Researcher: The target is a YgaB-like protein from Bacillota: MTDFNDVKHVLNYLQSEITRIETVSGTLSSVEREHYQKLTNFDHKELVDIAIEEQSASRQLDTIKQMCLSMSKQIDGMVRQLDRGAGNEIH

The starting minibinder is: EEEVEKAMRGDFDGKSIEEIIEAFKEQLRQGGHKRFHHPLLSEAILALEEFLEKNPDLGEEVAEALRNDLEKLKSIKKAL

Backbone model:
């Protein structure tokens, strides 16, 4: 009983940390996409080179966000299984 | 989140091209966007590793899923 609640608490903590990573990734992806759009408005080679790097970073961050969403959903399913195993599922 | 956005967004209005280039170079010197990810990833990885070590009786399905998640987190940290 005590170990079950400890497992659930740690899973909720992990889900919270993964959600923070997901949120930071999404926010930074949007910022780097905005940098790409602004920097390509200059007719200047070095700024365009930076813009290309920002677009690549935005794509990487989008991938990280998707992986975090998948992990968070999986952990949510584990927590729901633990709740059902605690006696609410069987009638 | 808003503070991560402010730290990385910068302000391009009224700046010369040289000032903009230097701002991006300074962000890279500070570690770029990974300076926000690595602490969070390190905390999650350590917590998950400790949890798996302390709970060998989780059941095969749950333990395998969490080990897979651990490998995903490590892969993300390595890619950054």

Modeller: Every structure and binding effect here comes from computation, with nothing measured in an assay.

Researcher: The first design makes E5I and H33Q in the binder. Glu5 rests against target Thr27 and Val31, and His33 against target Leu28 and Leu61. What happens?

Modeller: The pair is predicted to weaken binding greatly. No reliable bound arrangement emerges, so contacts cannot explain the loss, and neither mutation can be singled out.

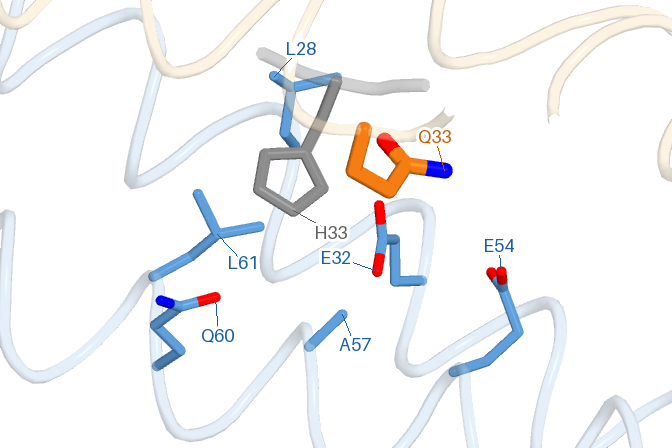
H33Q overlaid on the starting pose near target Leu28 and Leu61, with the old side chain gray, the new one orange and target residues blue. Each close-up shows one of several predicted models, with close polar atoms joined by dashes; a bond that most other predictions lack is treated as absent in the text.

Researcher: What about I21F with F24I, in binder helix 2? Ile21 touches target Glu46 and Leu47, while Phe24 spans target His35, Leu39, Ile50 and Glu54.

Modeller: This design scores far below the start, and its placement on the target is uncertain. The swap preserves composition, which suggests that the location of each hydrophobic shape matters.

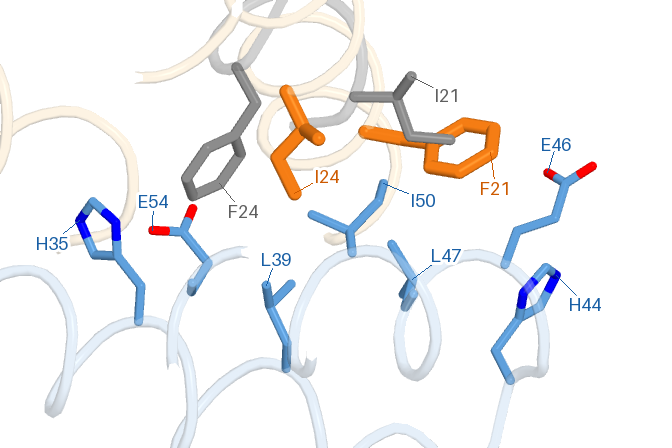
I21F and F24I beside target Leu39, Leu47 and Ile50.

Researcher: Next come I17M and A65L. Ile17, in helix 2, meets target His44 and Leu47. Ala65, in helix 4, only grazes target Gln74 and Met78.

Modeller: The predicted effect is negative. Met17 keeps both neighbours and adds target Phe42, while Leu65 settles against Gln74 and Met78. These fuller contacts do not explain the decline.

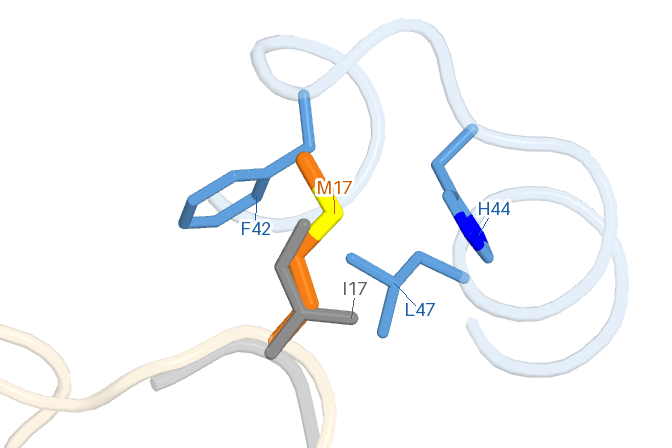
I17M beside target Phe42, His44 and Leu47.

Researcher: How do F12H and K72Q fare? The binder's loop residue Phe12 lies against target His35, Lys38 and Leu39, and its Lys72 against target Met67 and Met71.

Modeller: They are expected to reduce affinity sharply, and no dependable pose is found. Both replacements offer less nonpolar surface, which may cost packing at either site.

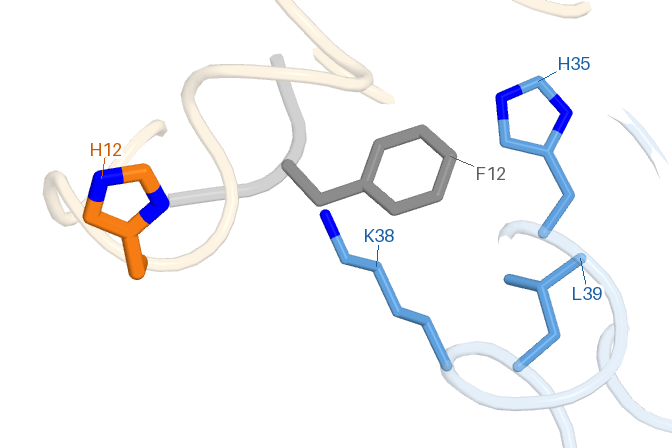
F12H overlaid on the starting pose near target His35, Lys38 and Leu39.

Researcher: Suppose those Phe12 contacts are altered by F12I instead, together with I17L beside target His44 and Leu47?

Modeller: That comes out behind in the prediction, so the start remains our template. Ile12 retains only target Lys38, and Leu17 trades His44 for Phe42. Elsewhere, some packing disappears, although binder Glu43 gains a salt bridge to target Arg20. Losing the broad aromatic ring may contribute.

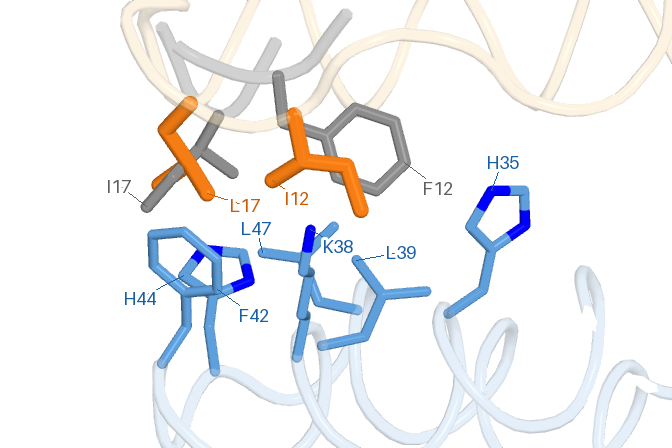
F12I and I17L near target Lys38, Phe42 and Leu47.

Researcher: G10I changes a loop glycine that has no consistent contact with the target. What follows?

Modeller: It is predicted to strengthen binding greatly, and this design becomes the template. Ile10 packs against target His35 and hydrogen-bonds to it through the backbone. Binder Phe12 shifts from His35 to target Phe42, and binder Asp57 gains a hydrogen bond to target Thr2. Isoleucine probably steadies the flexible loop while adding contact surface.

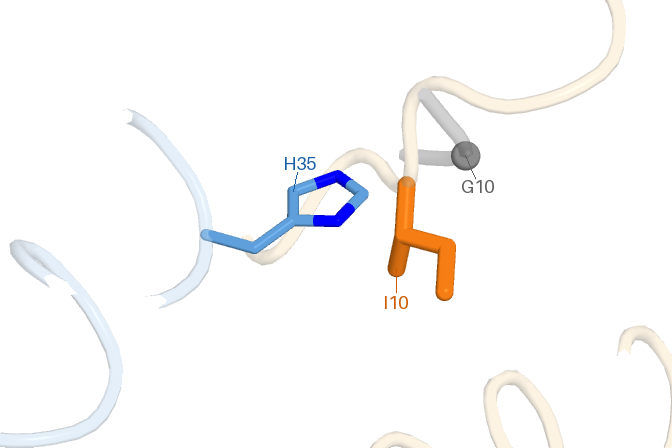
G10I beside target His35.

Researcher: Now take F24V and A47M. Phe24 reaches target His35, Leu39, Ile50 and Glu54, while Ala47, in helix 3, touches target Tyr13.

Modeller: The design scores below the template. Met47 adds target Leu14 and binder Phe12 regains His35, but Val24 reaches only Ile50. Valine is plausibly too small to replace the ring, though its effect is not isolated.

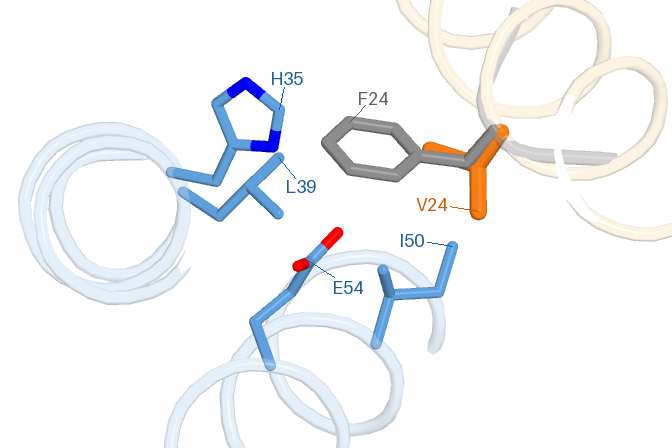
F24V among target His35, Leu39, Ile50 and Glu54.

Researcher: And E43Y? In helix 3, Glu43 hydrogen-bonds to target Tyr13 but sits near the like charge of target Glu17.

Modeller: This mutation is expected to reduce affinity. Tyr43 loses the hydrogen bond and only brushes Glu17. Any relief from charge repulsion seems to be outweighed by the loss of glutamate's polar interactions.

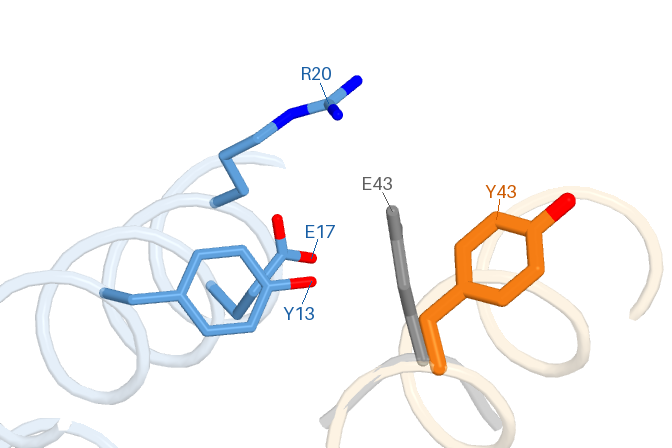
E43Y near target Tyr13, Glu17 and Arg20.

Researcher: What does A65F do, given that Ala65 scarcely reaches target Gln74 and Met78?

Modeller: Predicted binding is essentially unchanged, so the template stays. Phe65 lies against target Leu11, Gln74, Ile75 and Met78, but binder Leu66 loses Leu11 and Met78, among other shifts. The ring may largely take over its neighbour's role.

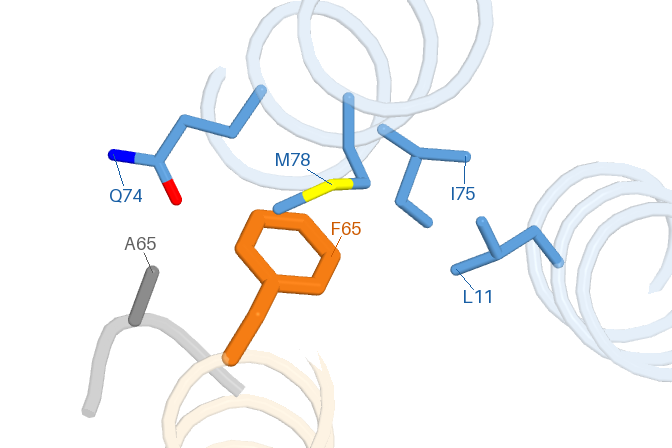
A65F among target Leu11, Gln74, Ile75 and Met78.

Researcher: What if A65F comes with D69I? Asp69 sits one turn further along helix 4, against target Met71.

Modeller: Together they are expected to enhance affinity, and both enter the template. Phe65 makes the same contacts as before, and Ile69 still touches Met71. Since A65F alone is neutral, the comparison points to D69I, at least alongside Phe65. A nonpolar side chain probably suits methionine better than a carboxylate, which is costly to shield from water.

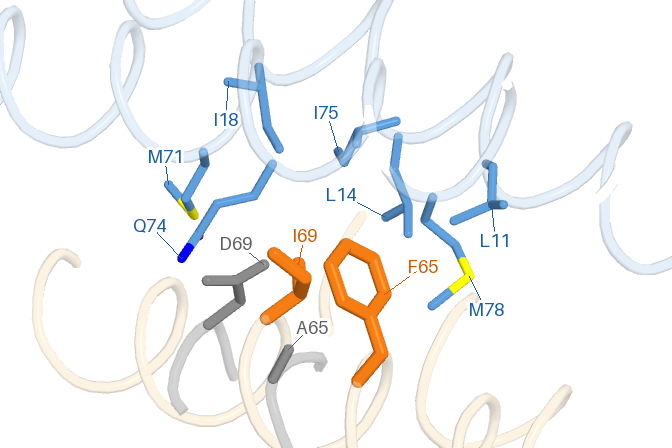
A65F and D69I near target Leu11, Met71 and Met78.

Researcher: Consider E5S and M8H. Glu5, in helix 1, now touches target Val31, and Met8, in the following loop, touches target Leu28.

Modeller: The design scores about level with the template and is not kept. His8 retains Leu28, adds Val31 and hydrogen-bonds to target Glu32, while Ser5 makes only glancing contact. Gains and losses may cancel.

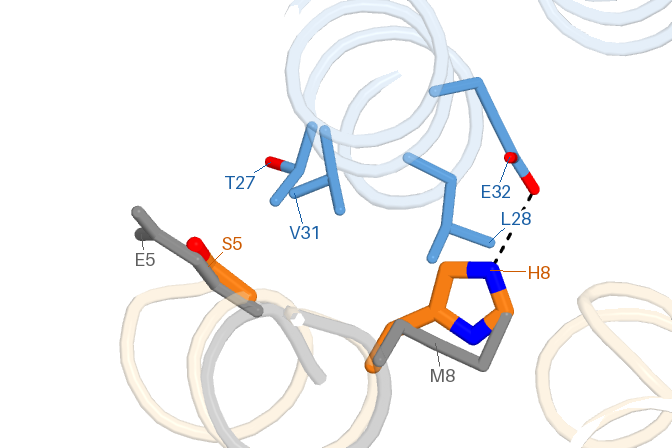
E5S and M8H near target Leu28, Val31 and Glu32.

Researcher: How about I10N with L73M? Ile10 has its packing and backbone bond with target His35, and Leu73, in helix 4, meets target Met71.

Modeller: They are predicted to weaken binding. Asn10 preserves both interactions and Met73 adds target Leu14, so the contacts offer no clear explanation.

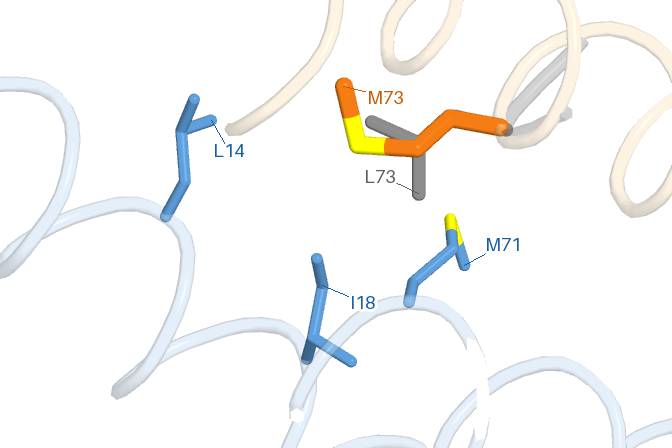
L73M near target Leu14, Ile18 and Met71.

Researcher: L28K changes the binder's own Leu28, in helix 2, which has no lasting target contact. Does it matter?

Modeller: The predicted effect is neutral, and the template stands. Lys28 forms a salt bridge with target Glu53, while binder His33 loses a hydrogen bond to target Gln60. Salt bridges often yield little because water already satisfies both charges, which may apply here.

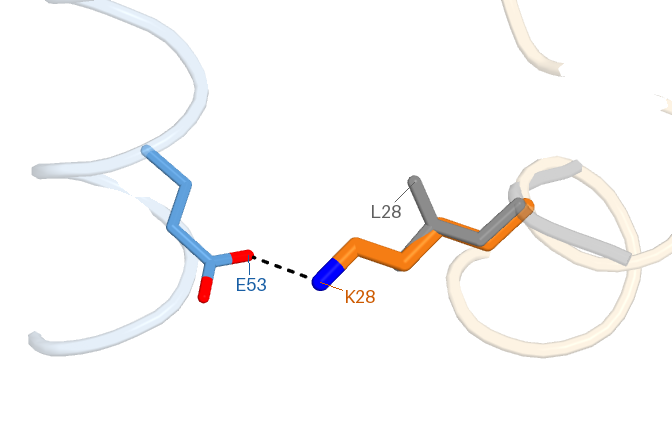
L28K beside target Glu53.

Researcher: Then E1S and H37L. The terminal Glu1 skims target Thr23 and Thr27, and His37, in helix 3, hydrogen-bonds to target Ser25.

Modeller: This design comes out ahead in the prediction and becomes the template. Ser1 hydrogen-bonds to Thr27, and Leu37 exchanges the Ser25 bond for packing against target Val24 and Leu28. Binder His33 and Leu40 also gain contacts on that patch. Leucine plausibly fits this nonpolar surface better, but either mutation could supply the gain.

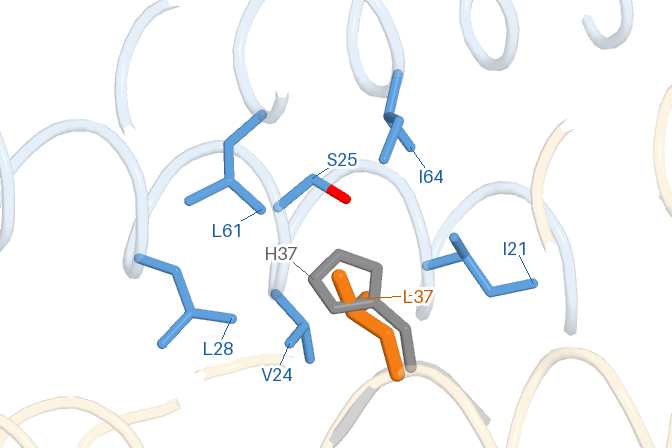
H37L near target Val24, Ser25 and Leu28.

Researcher: What of I17K, where Ile17 now sits against target Phe42, His44 and Leu47?

Modeller: Expected affinity hardly moves, so isoleucine stays. Lys17 keeps the same neighbours, perhaps packing with its hydrocarbon stem while its charged tip remains in water.

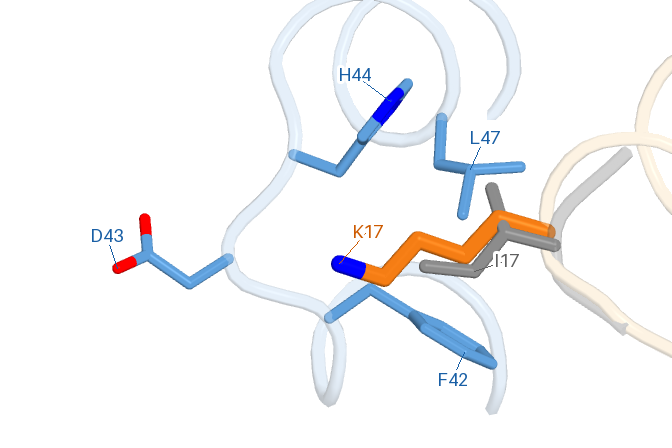
I17K near target Phe42, Asp43, His44 and Leu47.

Researcher: Another design has F51Y and A79S. Binder Phe51 touches target Asp6, Val7 and Val10, and binder Ala79 makes a backbone hydrogen bond to target Gln60.

Modeller: It comes out even in the prediction and is not carried forward. Tyr51 hydrogen-bonds to Asp6 and keeps Val10 but loses Val7, possibly an equal trade. Ser79 preserves the backbone bond, which needs no particular side chain.

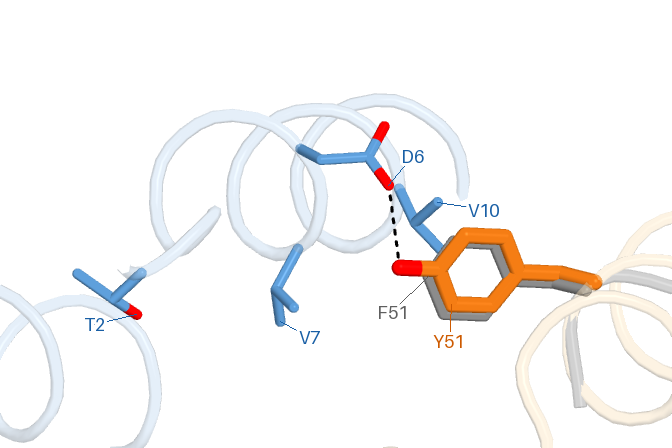
F51Y near target Asp6, Val7 and Val10.

Researcher: And N68K? Asn68, in helix 4, makes only faint contact with target Gln74.

Modeller: Binding is predicted to stay about the same, leaving the template unchanged. Lys68 finds no stable partner, so this position probably lies at the margin of the interface.

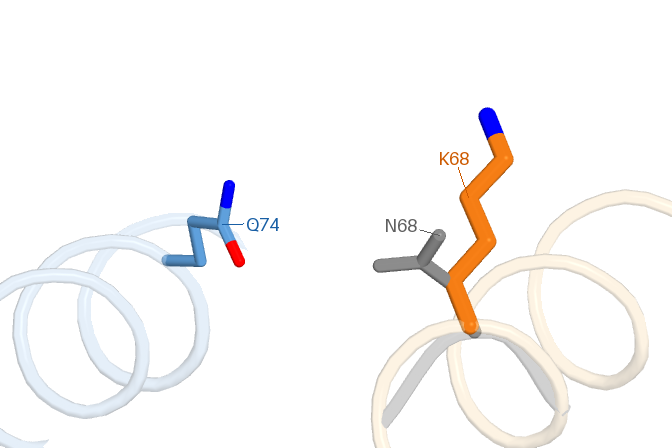
N68K near target Gln74.

Researcher: Which design ranks highest overall?

Modeller: The one carrying E1S, G10I, H37L, A65F and D69I scores far above the start and has a confidently predicted interface: SEEVEKAMRIDFDGKSIEEIIEAFKEQLRQGGHKRFLHPLLSEAILALEEFLEKNPDLGEEVAEFLRNILEKLKSIKKAL

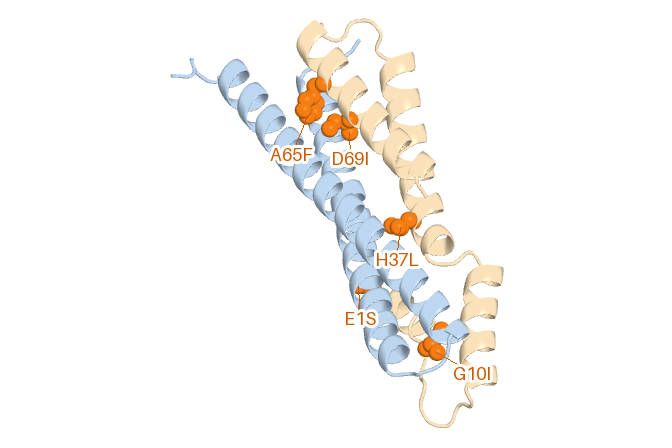
The final complex, with the target pale blue, the binder pale orange and side chains that differ from the start as orange spheres.

Researcher: So what does this target want from a binder?

Modeller: The predictions favor well-fitted nonpolar side chains along its helices. The clearest case is binder Ile10 against target His35. Nearby, they favor keeping aromatic Phe12 and Phe24 around target Leu39, with binder Ile21 against target Leu47. Helix 3 does well with Leu37 on target Val24 and Leu28, a gain shared with Ser1. Helix 4 does well with Ile69 on target Met71 and Phe65 on target Leu11 and Met78. At binder position 43, glutamate is preferred to tyrosine and pairs with target Arg20 in the final model.

The predictions disfavor designs that shrink the rings at positions 12 or 24, or that combine E5I with H33Q, though all that evidence comes from paired mutations. Lysine at 17, 28 or 68 is tolerated without benefit, and extra contacts alone do not ensure stronger predicted binding.